# Nanobody variants against a flavodoxin-like protein

The target was a flavodoxin-like domain-containing protein from Eubacteriales.

Target sequence: MKLLILYYSKTGFTRRYAQWLGEDLSCDCVPFESRSGVDLFQYDAVAFGSSLRAGKIRKLSWFRKQLPKLKGKRLAVFFTGAMGPDPQAVQKAISQNLTPQEREQVKAFYLWGGLNYDAMEGMDKWMMGVFRKMLQSKKDPTEEDKQAAKMVASSFDKTDRASLEPLENYLRG

Starting nanobody (VHH), numbered sequentially: QLQLVESGGGLVQAGGSMRLSCAASRNFDTYIVGWHRQAPGKQRELVAKIFGDVTDYADSVKGRFTISRDNTKNTVYLQMNSLKVEDTAVYYCAAATPLQIIPYWGQGTQVTVSS

The two are predicted to dock like this:
Amino acid sequence: MKLLILYYSKTGFTRRYAQWLGEDLSCDCVPFESRSGVDLFQYDAVAFGSSLRAGKIRKLSWFRKQLPKLKGKRLAVFFTGAMGPDPQAVQKAISQNLTPQEREQVKAFYLWGGLNYDAMEGMDKWMMGVFRKMLQSKKDPTEEDKQAAKMVASSFDKTDRASLEPLENYLRG
Amino acid sequence: QLQLVESGGGLVQAGGSMRLSCAASRNFDTYIVGWHRQAPGKQRELVAKIFGDVTDYADSVKGRFTISRDNTKNTVYLQMNSLKVEDTAVYYCAAATPLQIIPYWGQGTQVTVSS
């Protein structure tokens, strides 16, 4: 079985999961930026990895456009975020990023990542800085605000190689 | 936990203007707020978003639409000028912090542009 891991990663968490998958499954692991160098049709299975920002899986629109040409293949999406994997929130995020028809063709998996301020660039770095400051200066914070403030106070890494097991089982068939 | 209510939609002639409002049930200053629209038979698309004082727009509306916020009223606005028939859609407000896995959505408001 010929398997491809294609991933989009800005702060490294998605890349780490993609590299672990490539090692565990002994398969091709290609960054999204090098996608022109691969033909998805040549693979029996494809996993697309990315990260979540404010409810949207980055670069997913590109992968969704490939789906009509990939009928009959084993397809997965995996996506990382800073929040812990609440099952209801994860399922709702999947339904908001993939149509019911697309979900029949592609299985989606959420993997806990983290925050890495040193690796953040551009607008993401600015946005997280502003968000952090707003939370710190809020006069009457809600409990949600207090929990967010604690989470964003410093970089953290919640990646866990064991959490890949359901995705790996799916990809192996 | 955060409720969003859109208002201000209706019928308008091509070339006209309209302002939509998205009122939040509590302070949402720390949220990225976006206007999306869905025309009949089409997928929902982002139209404009705002975080802090920074804005971004879809190419199809640049120069015609303006997103703004009034934090004292917990409200985000979409000013739509030079309206075209192709702007006809249900317009939705969405809000999420940078951390959230899913955004909160409003129920939508209909905008109809007649020729």
């Amino acid at each position: 079985m010929k398997l491809l891991i294609l991933y989009y990663s800005k702060t490294g968490f998605t890349r780490r999961y993609a590299q672990w998958l490539g090692e565990d499954l002994s398969c091709d692991c290609v960054p999204f930026e090098s996608r022109s160098g691969v033909d998805l049709f040549q693979y029996d299975a494809v996993a697309f990895g990315s990260s979540l920002r404010a409810g949207k899986i980055r670069k997913l629109s590109w992968f969704r456009k490939q789906l009509p040409k990939l009928k009959g293949k084993r397809l997965a999406v995996f996506f990382t975020g800073a929040m812990g994997p609440d099952p209801q929130a994860v399922q709702k995020a999947i339904s908001q990023n993939l149509t019911p028809q697309e979900r029949e063709q592609v299985k989606a998996f959420y993997l806990w990542g983290g925050l890495n301020y040193d690796a953040m660039e551009g607008m993401d770095k600015w946005m997280m800085g502003v968000f952090r400051k707003m939370l710190q200066s809020k006069k009457d914070p809600t409990e949600e605000d207090k929990q967010a403030a604690k989470m964003v106070a410093s970089s953290f890494d919640k990646t866990d190689r064991a959490s890949l097991e359901p995705l790996e089982n799916y990809l192996r068939g | 936990q955060l409720q969003l209510v859109e208002s201000g939609g209706g019928l308008v002639q091509a070339g006209g203007s309209m302002r939509l409002s998205c009122a939040a049930s509590r302070n949402f200053d720390t949220y990225i707020v976006g206007w999306h629209r869905q025309a009949p038979g089409k997928q929902r698309e982002l139209v404009a978003k705002i975080f802090g004082d920074v804005t971004d727009y879809a190419d199809s509306v640049k120069g015609r639409f303006t997103i703004s916020r009034d934090n004292t009223k917990n409200t985000v606005y979409l000013q739509m000028n030079s309206l075209k028939v192709e702007d006809t859609a249900v317009y939705y407000c969405a809000a999420a912090t940078p951390l959230q896995i899913i955004p909160y959505w409003g129920q939508g408001t209909q905008v109809t542009v007649s020729s």

All structures and binding outcomes here were computed, not measured.

Step 1. The predicted grip of the Ala96Leu/Ile101Pro variant neither tightened nor loosened, so the starting design remained the incumbent. In CDR3, residue 96 still rested on target Ala54. Pro101 gave up target Met83, Ala89 and Tyr110, perhaps offset by new contacts from binder Ile102 and Pro103.

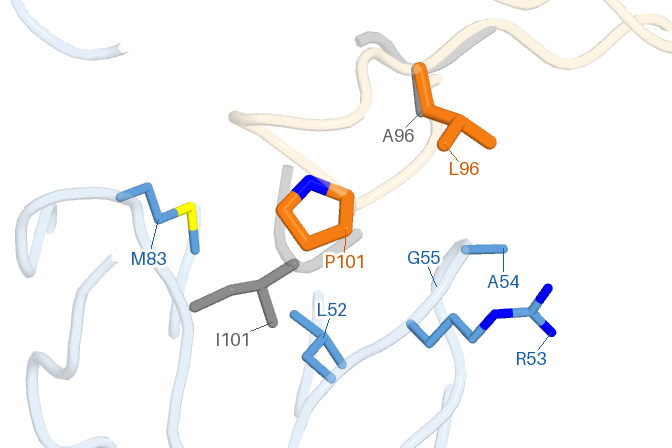
Ala96Leu and Ile101Pro near target Leu52, Ala54 and Gly55, with old side chains gray (overlaid on the new pose), new ones orange and target residues blue. Here and below, any dashes link polar atoms that lie close in one sampled model; the discussion ignores those that don't recur across predictions.

Step 2. Model output for Gln100Ser with Ile101Leu showed improved binding, and both edits were carried forward. Ser100 kept the backbone hydrogen bond to target Gly55, while Leu101 met the same largely nonpolar patch of target Leu52, Met83, Ala89 and Tyr110. Binder Leu99 traded target Leu115 for Met128, suggesting a subtle reseating of CDR3.

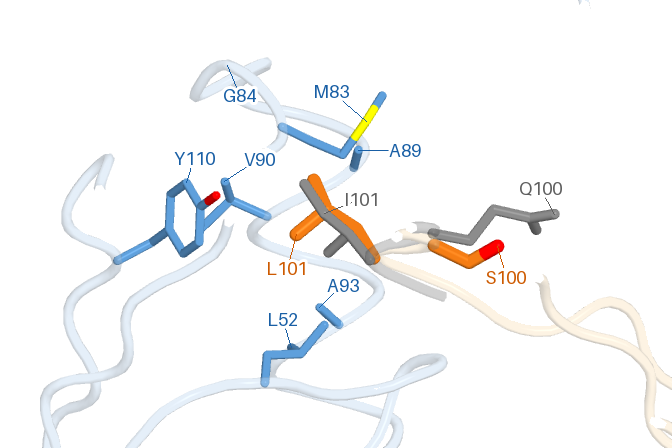
Gln100Ser and Ile101Leu with target Leu52, Met83, Ala89 and Tyr110.

Step 3. Asp29Glu and Ser100Arg on the binder sent predicted binding far below the incumbent's. Residue 29 stayed peripheral. Arg100 formed a salt bridge with target Glu144, but CDR3 lost its backbone hydrogen bonds to target Ala54 and Gly55, probably the more valuable interactions.

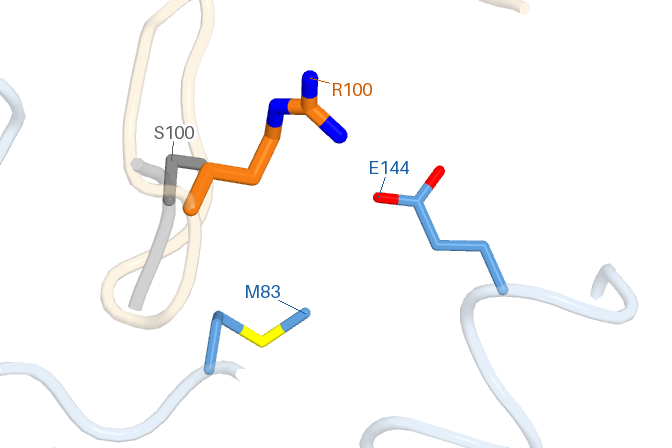
Ser100Arg with target Met83 and Glu144.

Step 4. The Tyr31Arg/Leu101Tyr variant looked like a worse binder than the incumbent in the model. Arg31 in CDR1 found no stable partner, and binder Thr30 left target Leu135. Tyr101 hydrogen-bonded to the backbone of target Met83 and Gly84, which may not have repaid the cost of burying its hydroxyl.

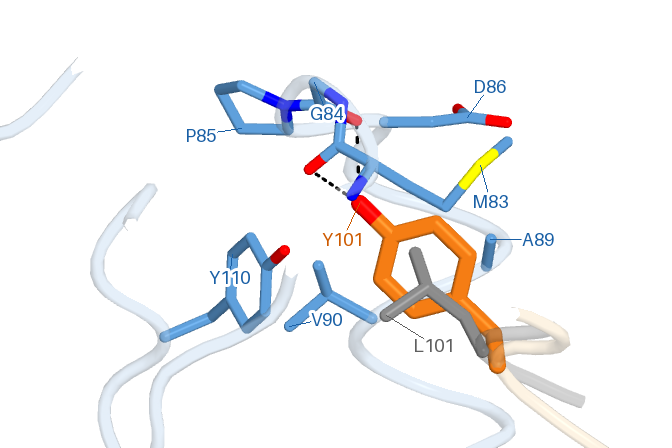
Leu101Tyr with target Met83, Gly84, Ala89 and Tyr110.

Step 5. The predicted grip of the Phe51His/Leu99Asp variant loosened sharply, and it could not be placed reliably on the target. Phe51 in CDR2 had covered the target's helical face from Trp126 to Met134, and Leu99 had sat among target Met128, Phe131, Met151 and Val152. Polar or charged replacements presumably suited these hydrophobic surfaces poorly.

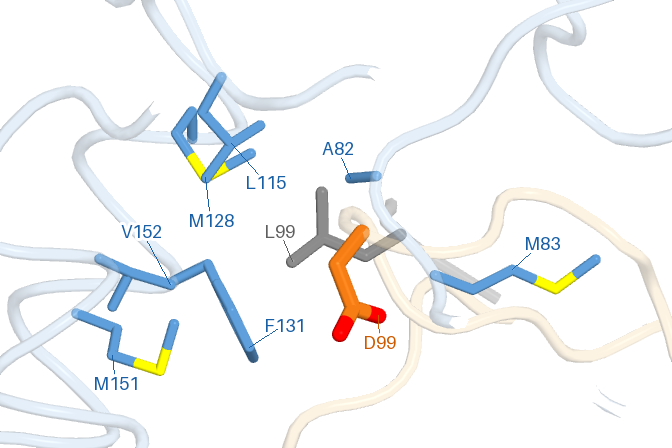
Leu99Asp with target Met128, Phe131, Met151 and Val152.

Step 6. Model output for Asn27Trp with Thr97Leu showed impaired binding. Trp27 replaced a hydrogen bond to target Lys138 with simple packing. Leu97 still touched target Phe131, but binder Leu99 no longer did, so the larger side chain may have crowded its neighbour.

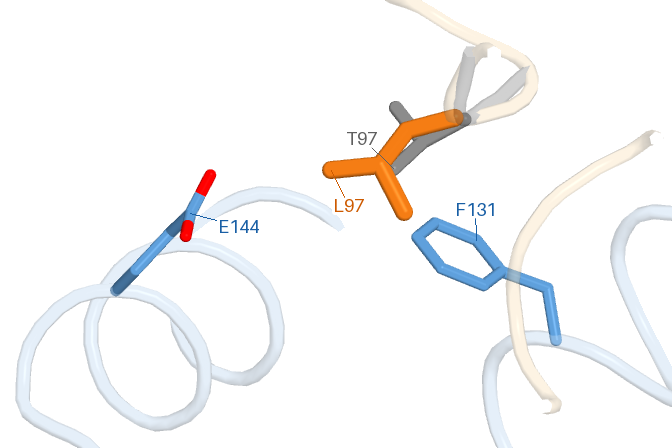
Thr97Leu with target Phe131 and Glu144.

Step 7. Phe51Trp and Leu101Arg on the binder brought predicted binding down against the incumbent. Trp51 kept all of phenylalanine's partners. Arg101 reached the backbone of target Gly84 but lost target Tyr110 and put a charge into a mostly nonpolar patch, a plausible cost that the pairing could not isolate.

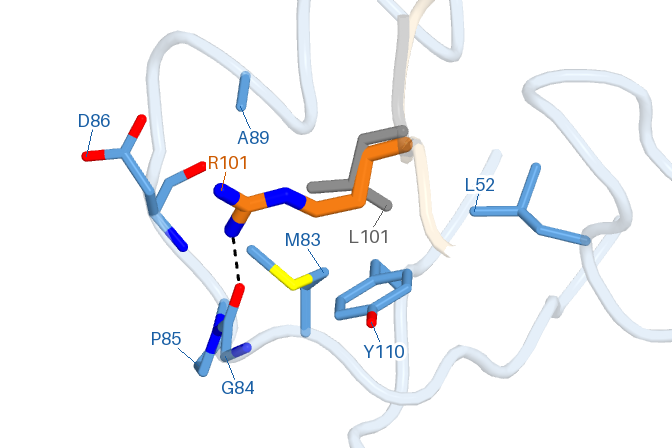
Leu101Arg with target Leu52, Met83, Gly84 and Tyr110.

Step 8. The Asn27Phe/Ser100Ile variant looked like a far worse binder than the incumbent in the model. Hydrogen bonds from residue 27 to target Lys138 and from binder Trp105 to target Gln96 disappeared. Ile100 kept the backbone bond to target Gly55, and binder Asp29 gained a salt bridge to Lys138, so the contacts only partly explained the drop.

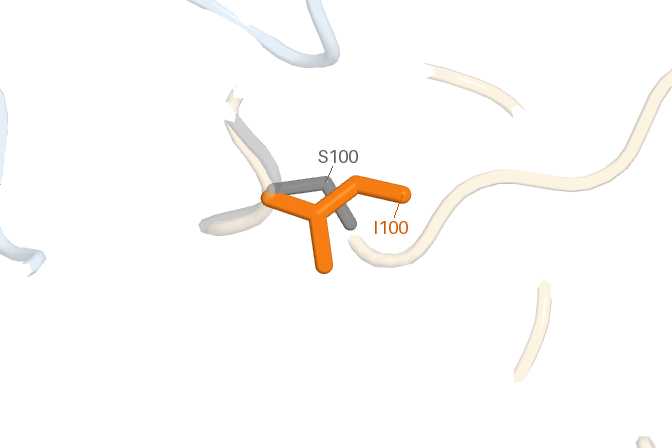
Ser100Ile, with no target residue near enough to draw.

Step 9. The predicted grip of the Tyr31Lys/Ser100Arg variant loosened greatly, leaving no trustworthy bound structure. Tyr31 had only grazed target Glu144, while Ser100 had bonded to target Gly55. This second large loss involving Arg100 cast suspicion on it, although each came with another edit.

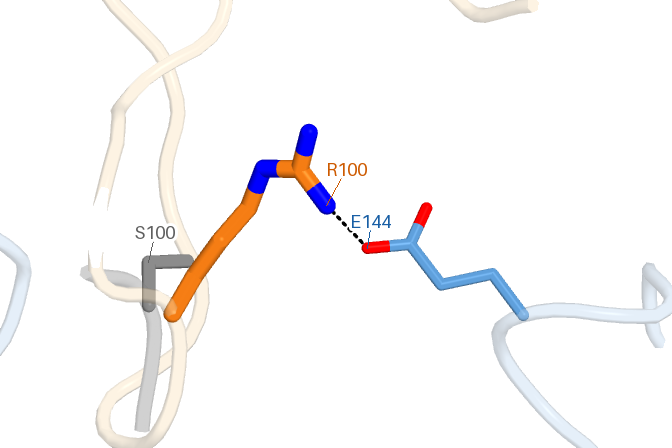
Ser100Arg with target Glu144.

Step 10. Model output for Asn27Ile with Ser100Thr showed impaired binding. Ile27 could not supply the hydrogen bond to target Lys138. Thr100 still held target Gly55, but binder Leu99 left target Met128 and binder Leu101 left target Ala89, possibly because branching near the backbone shifted the loop.

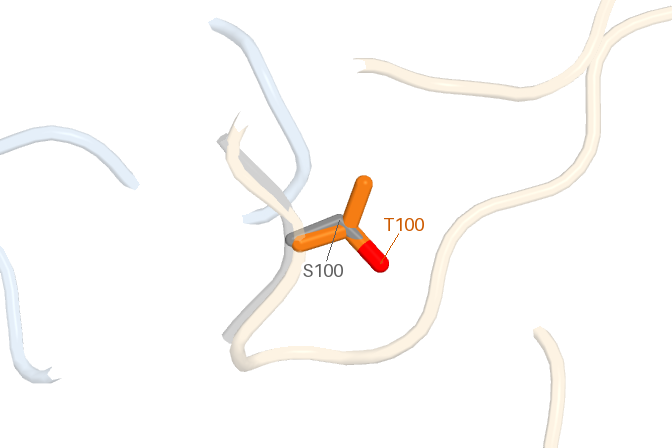
Ser100Thr, with no target residue within drawing range.

Step 11. Ile32Asn and Leu99Trp on the binder drove predicted binding far below the incumbent's. Residue 32 remained a marginal contact. Trp99 reached further, to target Ala82, Met83 and Ala148, but binder Pro98 lost its backbone bond to target Ala54 and its contact with target Met128. The bulky ring may have wedged CDR3 out of place.

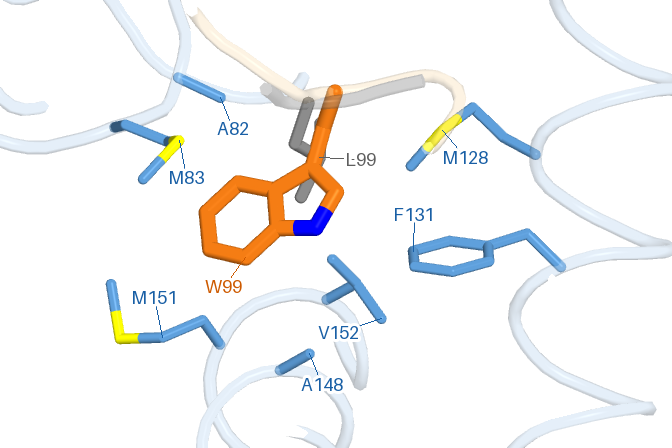
Leu99Trp with target Ala82, Met83, Phe131 and Ala148.

Step 12. The Phe51Ser/Tyr104Met variant looked like a much worse binder than the incumbent in the model. Ser51 merely brushed target Trp126 and lost target Met127, Val130, Phe131 and Met134. Because Tyr104 had made little contact, the missing ring at 51 was the likelier cause.

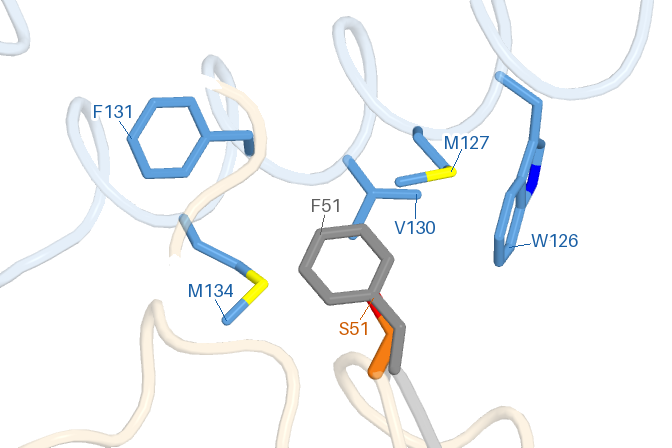
Phe51Ser with target Trp126, Met127, Val130, Phe131 and Met134.

Step 13. The predicted grip of the Thr30Ile/Val54Arg variant tightened, and it became the incumbent. Ile30 offered target Phe131, Met134 and Leu135 a fully nonpolar side chain where threonine had carried a hydroxyl. Arg54 in CDR2 kept target Trp126 and added target Met123, probably through its greater length. Either edit could have supplied the gain.

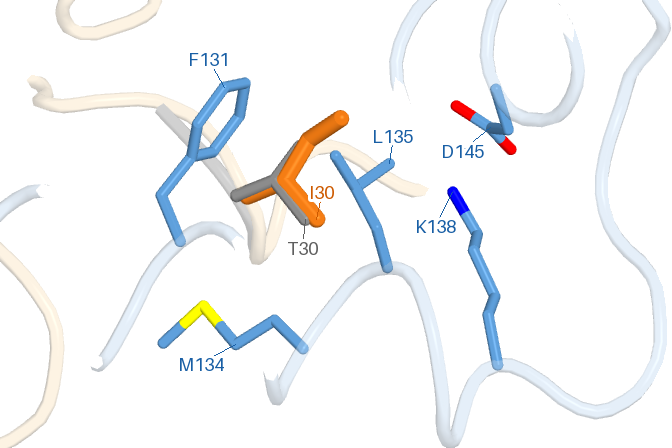
Thr30Ile with target Phe131, Met134 and Leu135.

Step 14. Model output for Tyr31Ile showed severely impaired binding. Tyr31 had hardly touched the target, whereas Ile31 settled on target Phe131 and Met134, and binder Ile30 lost both of these along with target Leu135. The tyrosine seemed to matter indirectly, by holding CDR1 in shape.

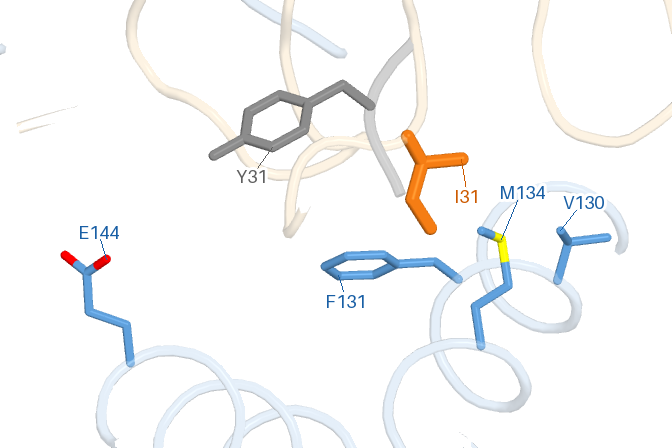
Tyr31Ile with target Phe131, Met134 and Glu144.

Step 15. Asp29Ser on the binder left predicted binding flat against the incumbent and was not kept. Both side chains only skimmed target Met134, suggesting that the charge at this CDR1 position contributed little.

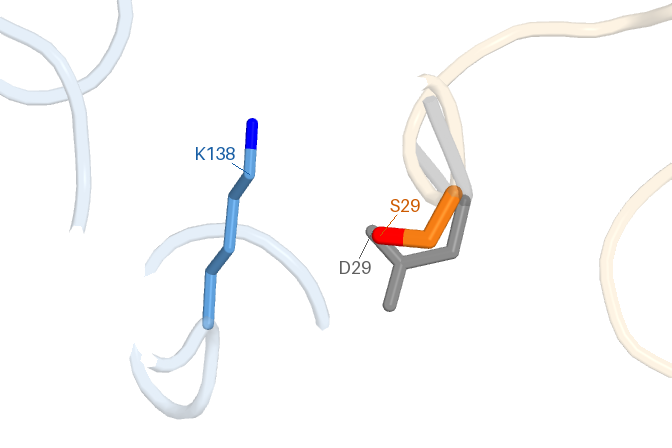
Asp29Ser with target Lys138.

Step 16. The Asn27Gln/Tyr104Lys variant looked like neither a better nor a worse binder in the model, so the incumbent stood. The longer Gln27 leaned on target Lys138, which Asn27 had by then only grazed. Neither residue at 104 engaged the target steadily, consistent with a tolerant position at the edge.

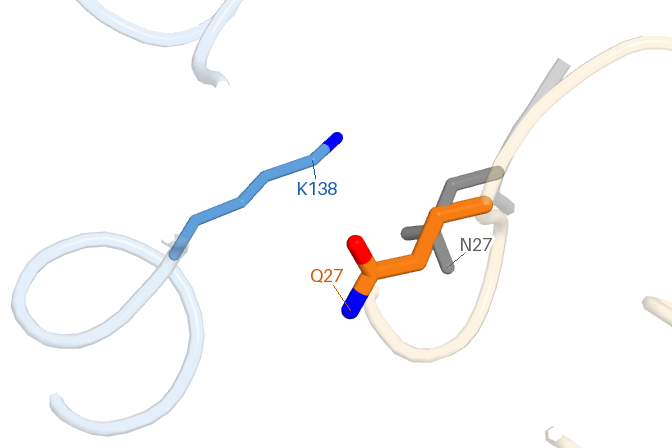
Asn27Gln with target Lys138.

Step 17. The predicted grip of the Leu101Phe variant neither tightened nor loosened, and leucine stayed. The ring kept leucine's partners and added target Val90 and Ala93, while binder Leu99 lost target Leu115. The patch apparently accepted extra nonpolar bulk without rewarding it.

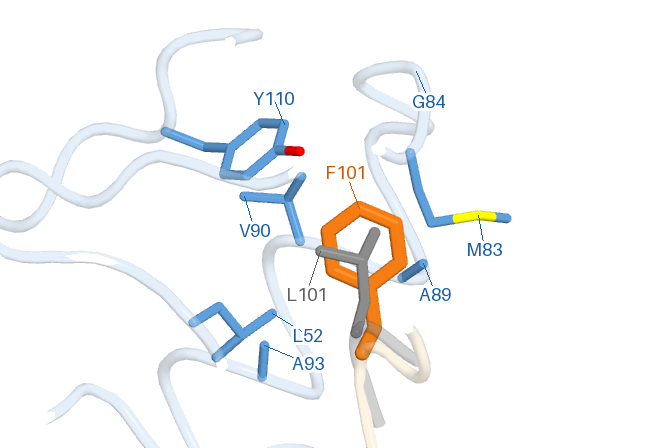
Leu101Phe with target Leu52, Met83, Val90, Ala93 and Tyr110.

Step 18. Model output for Pro103Glu showed improved binding, and the edit was kept. Pro103 had scarcely reached target Gln96. Glu103 hydrogen-bonded to it through the binder backbone and formed a salt bridge with target Lys56. Together these apparently outweighed the lost bond from binder Trp105 to Gln96.

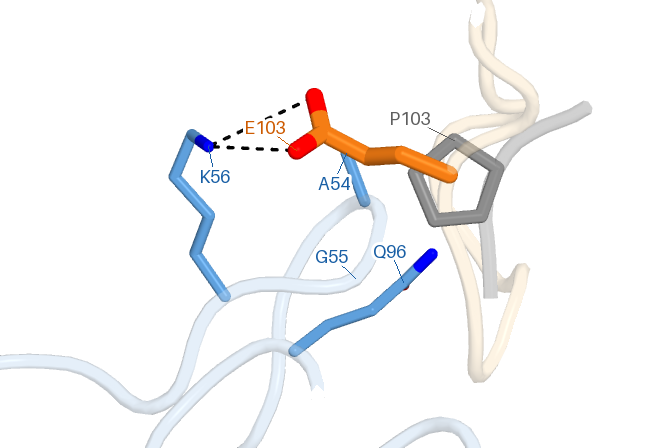
Pro103Glu with target Lys56 and Gln96.

The best design overall carried Thr30Ile, Val54Arg, Gln100Ser, Ile101Leu and Pro103Glu. It was predicted to bind far better than the start, with a confidently modelled interface.

Final sequence: QLQLVESGGGLVQAGGSMRLSCAASRNFDIYIVGWHRQAPGKQRELVAKIFGDRTDYADSVKGRFTISRDNTKNTVYLQMNSLKVEDTAVYYCAAATPLSLIEYWGQGTQVTVSS

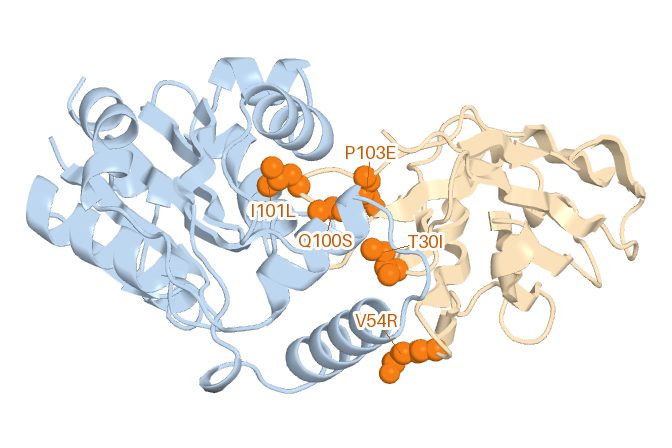
The final complex, with the target pale blue, the binder pale orange and side chains that differ from the start as orange spheres.

For this target, the predictions favored hydrophobic side chains of fitting size at the core of the interface. Binder Phe51 and Ile30 covered the target helix around Phe131, with Arg54 extending the contact to target Met123. Binder Leu99 fitted between target Met83, Met128 and Phe131, while leucine or phenylalanine at 101 suited the patch around target Ala89 and Tyr110. On the polar side, they favored Pro98 and a small Ser100 pairing with the backbone of target Ala54 and Gly55, and an acidic residue at 103 facing target Lys56.

The predictions argued directly against replacing binder Tyr31 with isoleucine. Paired edits also weighed, less conclusively, against serine or histidine at 51, aspartate or tryptophan at 99, arginine or beta-branched residues at 100, tyrosine or arginine at 101, and large hydrophobic residues at 27.